# Minibinder replacements against a bacterial YbaK/aminoacyl-tRNA synthetase-associated domain-containing protein

Target sequence: MSVERVREYFRGKGIEERILEFDVSSATVELAAKALHCEGKRIAKTLSFHVGDRVILIVTAGDAKIDNQKYKSQFGAKARMLSCDEAELLTGHPVGGVCPFAVNDGVDVYLDQSLRRFETVFPACGSSNSAIELTAEELEEHSDSLGWVDVCKGWK

Starting binder: DDDDYFDEEFNLEAPKIFTVREIRRLLREIIRKNRRRKKLRRQLRRFIRELRDIPEDQRAYFMMQIDFDYDGGFDLFLSFEIVEQ

A model of the two together, with the target as the first chain:
Amino acid sequence: MSVERVREYFRGKGIEERILEFDVSSATVELAAKALHCEGKRIAKTLSFHVGDRVILIVTAGDAKIDNQKYKSQFGAKARMLSCDEAELLTGHPVGGVCPFAVNDGVDVYLDQSLRRFETVFPACGSSNSAIELTAEELEEHSDSLGWVDVCKGWK
Amino acid sequence: DDDDYFDEEFNLEAPKIFTVREIRRLLREIIRKNRRRKKLRRQLRRFIRELRDIPEDQRAYFMMQIDFDYDGGFDLFLSFEIVEQ
């Protein structure tokens, strides 16, 4: 049902036909890169965290890792990841399909600067076998993000 | 080496797919390389025991984060979910 949730969300934006669905899993950066025949760094992975009572998502490039000091400076607290069970319950998307689209009310979305290296990136669309190709500007628009952050290392 | 060791590449902040066998192997390697961190080893062994009844070839989403404090403490996060066929 989660890809249908994202499909309905994108129907309101006029881009639902751009959703890519695979016969194979795209549930990880490596699997998505294989399914799309692209570099893993162009996969836009979505990480989920608790910040006090908030739940946030941070969308990063596939090769980027959270930098604990930058994260703490940005959010005022040490990073606390959601578990697999919490991710589905709190974001509205299953493990392997967590994405910044059509998330539960009250979930805040941030986009990491590591994504801006590329003309287009591939976030998931709410299932373990879906993705969409978006520019950074389209991602910012369609995710209803709160803005860009710089909280990752290892991406150059 | 007798010194405790943790490779940051062991940290998996996004789900990756492993077999249960691969998860056990990874956690046992961390246990072996962290001889002085008794509390860490105990927690990792407890997690390995929770996987006991799952077939070794079963695939799972796995996330792990271990952050070591300056004074020798640590925060451990482990999360696991079976990949449904």

All structures here were predicted, and every outcome was computed from their interfaces rather than measured.

## Strand 3 of the binder

The first mutant, F80H/E81K, was predicted to boost binding greatly. The binder's E81 had sat close to the target's D85 and E88, acid against acids. K81 formed salt bridges with both, kept the packing on target C84 and reached V95. Position 80 only grazed C84 with either side chain. Charge reversal was the likely cause, although the two replacements were not separated. Both were carried forward.

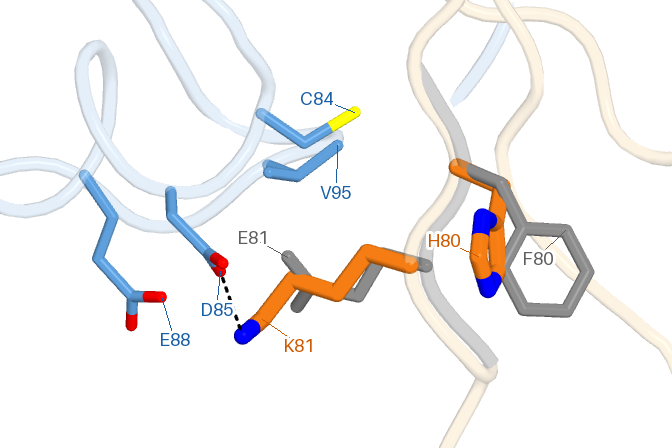
F80H/E81K beside target C84, D85, E88 and V95, with old side chains gray, new ones orange and target residues blue. In every panel, a dashed line is a polar contact in that particular model; a bond that most other predictions lack is treated as absent in the text.

F77I ranked far worse than the best design so far. The binder's F77 had lain across target M81, L82 and S83, whereas isoleucine hardly reached M81. Packing on target C84 also shifted from binder K81 to S79. A short, branched side chain apparently could not cover the same surface as a flat ring.

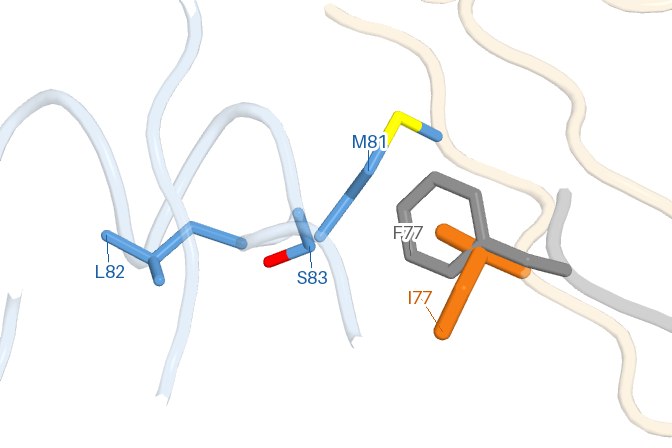
F77I with target M81, L82 and S83.

## The binder's sheet and N-terminal loop

I17M/K81Y was expected to hurt badly, and no reliable bound pose emerged. In strand 1, binder I17 had packed on target T28, while K81 had paired with target D85 and E88. Tyrosine removed that positive charge and methionine changed the shape at 17, so either could have been responsible.

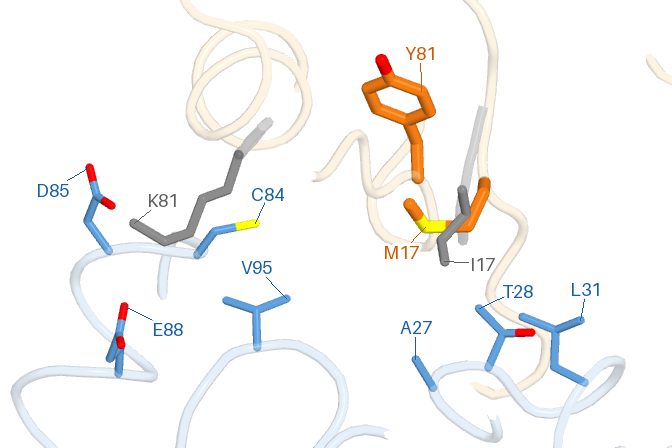
I17M/K81Y laid onto the earlier pose, near target T28, C84, D85, E88 and V95.

Y61I, in strand 2, was predicted to diminish binding sharply. The tyrosine had rested on target A27, V95 and G96, and isoleucine retained only V95. Alanine and glycine leave backbone exposed, and a broad ring probably suited that surface better.

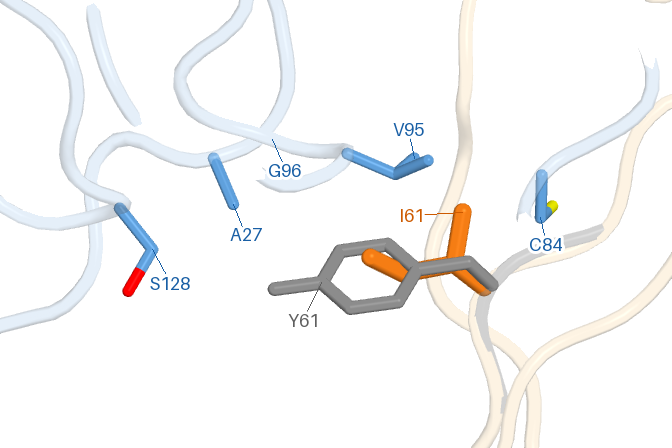
Y61I with target A27, V95 and G96.

E8D, in the N-terminal loop, left the ranking about level and was not kept. Aspartate preserved the backbone hydrogen bond to target K65 and the salt bridge to K153, so the shorter acid seemed sufficient. A new backbone hydrogen bond from binder N11 to K65 brought no evident gain.

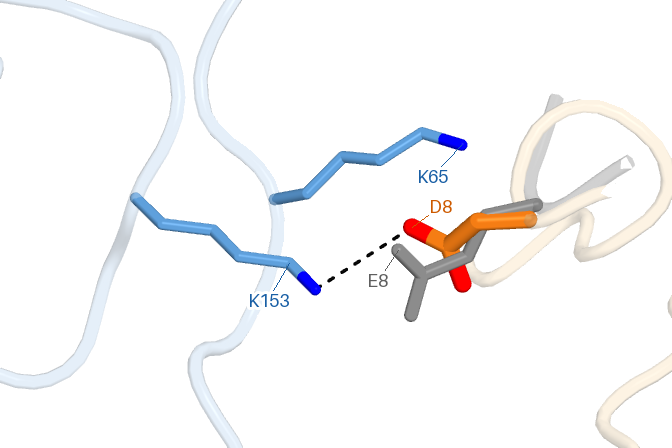
E8D with target K65 and K153.

E8Q/K81R ranked worse. The neutral Q8 lost its hold on target K65 and K153. R81 still bridged to target D85 and E88 and packed on C84, but no longer on V95. The lost acid looked the likelier culprit, though this mutant alone could not establish that.

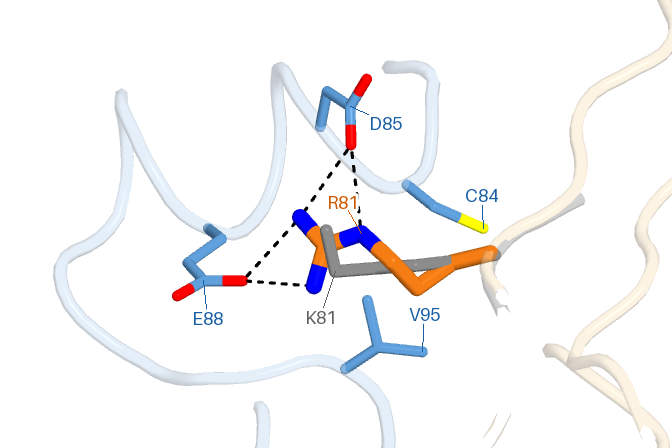
K81R, from E8Q/K81R, with target C84, D85, E88 and V95.

With F77L, predicted binding fell steeply and the complex could not be modelled with confidence. Leucine, like isoleucine, offered hydrophobicity without a ring, which suggested that the target's M81, L82 and S83 needed the size and shape of phenylalanine.

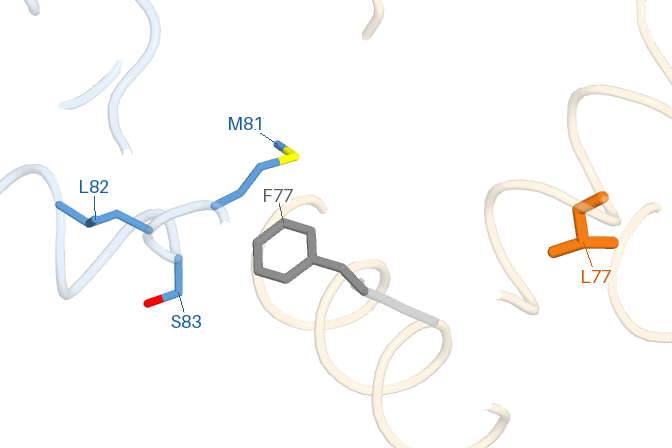
F77L laid onto the earlier pose, with target M81, L82 and S83.

Y61K also ranked far worse, without a dependable pose. It put a flexible, charged chain where the ring had covered target A27, V95 and G96. Lysine presumably lost that packing and found no acid among those residues to compensate.

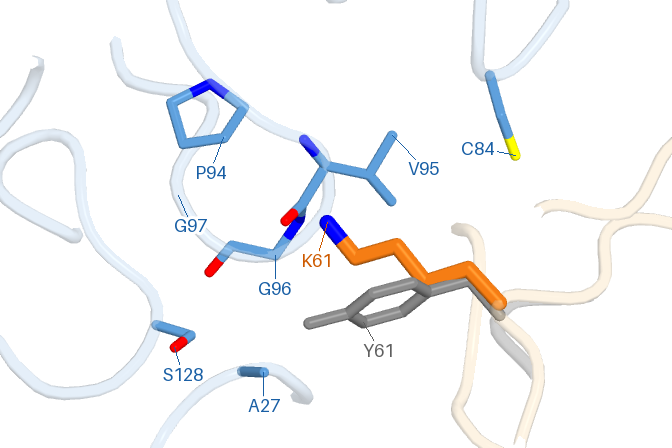
Y61K laid onto the earlier pose, with target A27, V95 and G96.

## Around the target's K45, K65 and I66

E13Q was predicted to boost binding, and it joined F80H/E81K in the best design so far. In the binder's loop, E13 had packed on target L47, K65 and I66 and hydrogen-bonded to the I66 backbone. Q13 kept all of this except L47, so the contacts did not explain the gain. The glutamate had formed no salt bridge, and a neutral amide may have been cheaper to shield from water.

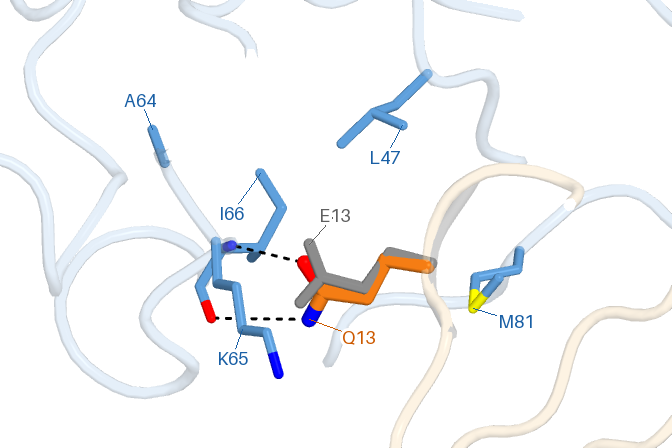
E13Q with target L47, K65 and I66.

A14E/E56D made little difference to the ranking and was set aside. Binder A14 had only brushed target K45 and L47, while E14 packed on K45 and formed a salt bridge with it. Position 56 had no stable contact either way. The new ion pair may have barely repaid the cost of displacing water from its charges.

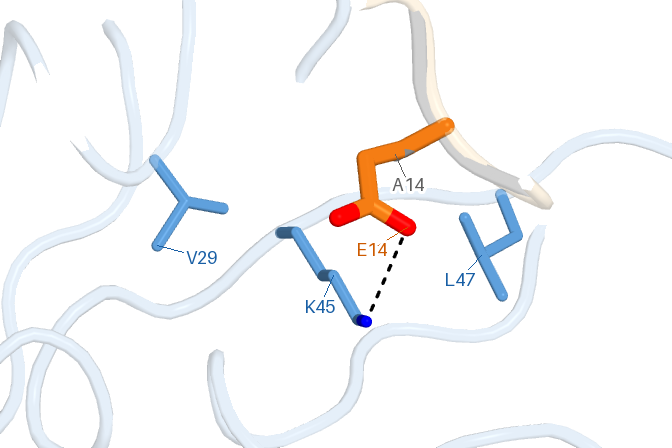
A14E with target K45 and L47.

## The binder's helix 2, strands and loops

F47V was expected neither to help nor to hurt, and was not adopted. This position in the binder's helix 2 made no lasting target contact with either residue, so removing its ring took nothing from the interface.

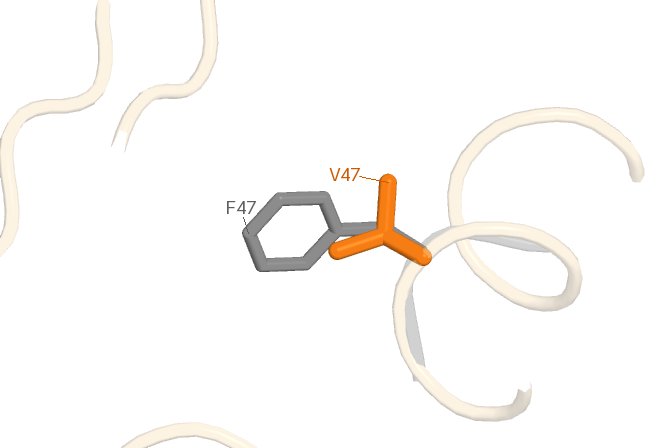
F47V, with no target residue close enough to be drawn.

I17L/S79H ranked far worse and yielded no trustworthy pose. Binder I17 had packed on target T28, and S79 had packed on target S83 while hydrogen-bonding to the C84 backbone. Histidine may have been too bulky for that close approach, or leucine may have fitted T28 poorly. The pairing left this unresolved.

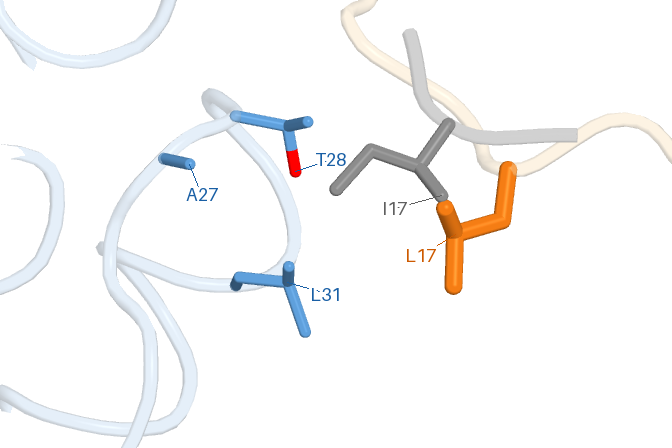
I17L, from I17L/S79H, laid onto the earlier pose near target A27, T28 and L31.

K81R alone ranked about the same as the best design so far, so lysine stayed. Arginine gave up packing on target E88 and V95 but retained C84 and the salt bridges to D85 and E88. Positive charge therefore seemed to be the main requirement. This also pointed to E8Q as the problem in the earlier pair, although that binder had lacked E13Q.

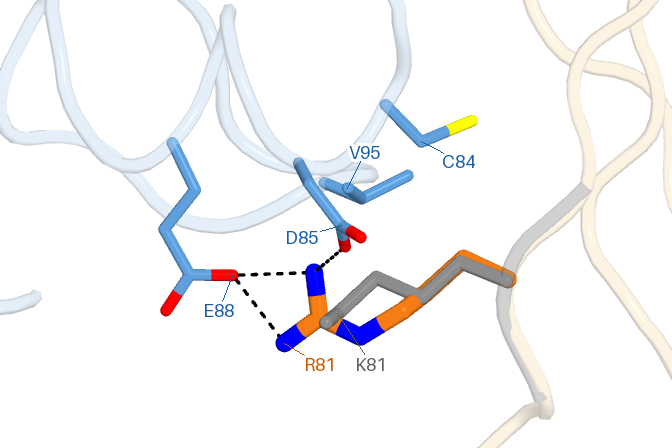
K81R with target C84, D85, E88 and V95.

P15V was predicted to diminish binding. Both residues packed on target V95, but binder Y61 lost its contact with target G96, and a new salt bridge between binder D69 and target K78 did not make up the deficit. Proline restricts the backbone, and may have held the loop in a shape that let its neighbours sit well.

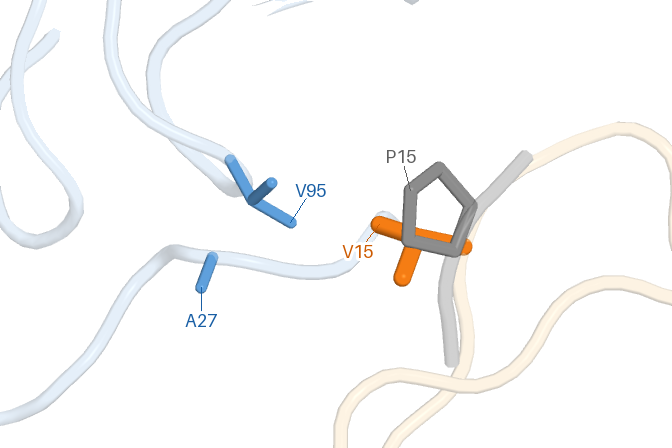
P15V with target A27 and V95.

A14E/Y61F left predicted binding essentially unchanged and was not retained. Binder E14 again paired with target K45, and binder K16 gained packing on target E30. F61 covered target A27, V95 and G96 just as tyrosine had. Given the isoleucine and lysine results, the ring seemed to matter more than the hydroxyl.

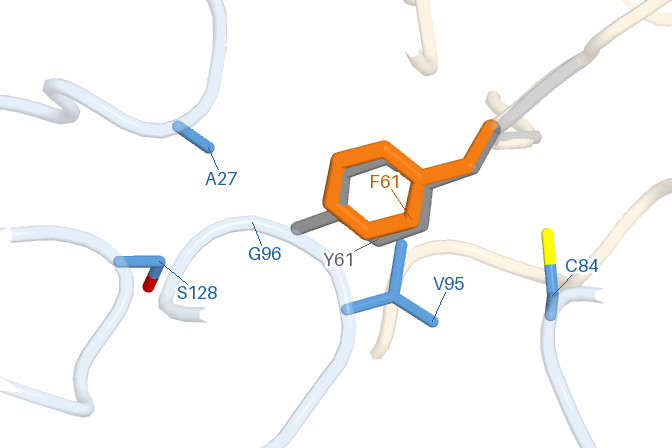
Y61F, from A14E/Y61F, with target A27, V95 and G96.

The ranking hardly moved with D2E/Q43E, and neither replacement was kept. Binder position 2, near the N-terminus, and position 43, in helix 2, had no persistent target contact before or after, which probably explained the indifference.

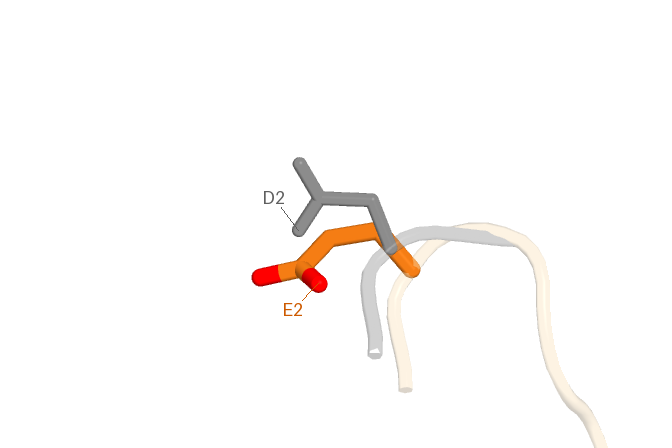
D2E, from D2E/Q43E, with no target residue near enough to be drawn.

D2E/E8D likewise ranked about level and was not taken up. Binder position 2 still found no steady partner. In the best design so far, E8 showed only its backbone hydrogen bond to target K65, and D8 added salt bridges to K65 and K153. As at position 14, extra ion pairs from this loop brought no predicted benefit.

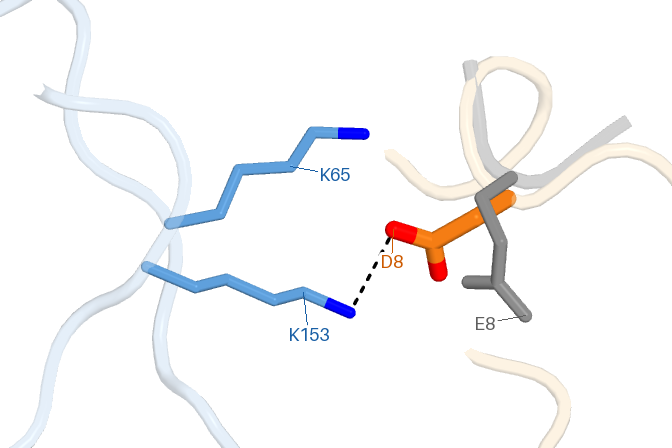
E8D, from D2E/E8D, with target K65 and K153.

## The whole interface

The best design overall carried E13Q/F80H/E81K. It ranked far better than the starting binder, and its interface was predicted with confidence.

Final binder: DDDDYFDEEFNLQAPKIFTVREIRRLLREIIRKNRRRKKLRRQLRRFIRELRDIPEDQRAYFMMQIDFDYDGGFDLFLSHKIVEQ

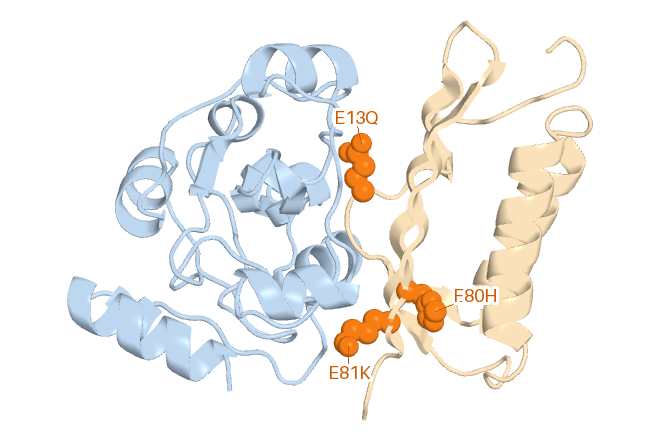
The final complex, with the target pale blue, the binder pale orange and side chains that differ from the start as orange spheres.

The predictions favored a binder with a positive side chain at 81, either lysine or arginine, facing the target's D85 and E88. They also favored aromatic rings at two places: phenylalanine at 77 across target M81, L82 and S83, and tyrosine or phenylalanine at 61 over target A27, V95 and G96.

In the binder's loop, glutamine was preferred to glutamate at 13, against the target's I66 backbone, and proline to valine at 15, beside target V95. Either acid served at 8, near target K65 and K153. Binder I17 and S79 looked worth preserving, though they were only changed in pairs. Replacements at binder positions 2, 43, 47 and 56, away from the target, made little difference, as did additional salt bridges from the loop.

On these predictions, the things to avoid were an acid at binder position 81, aliphatic substitutes for either ring, a lysine at 61, valine in place of P15, and probably loss of the negative charge at 8.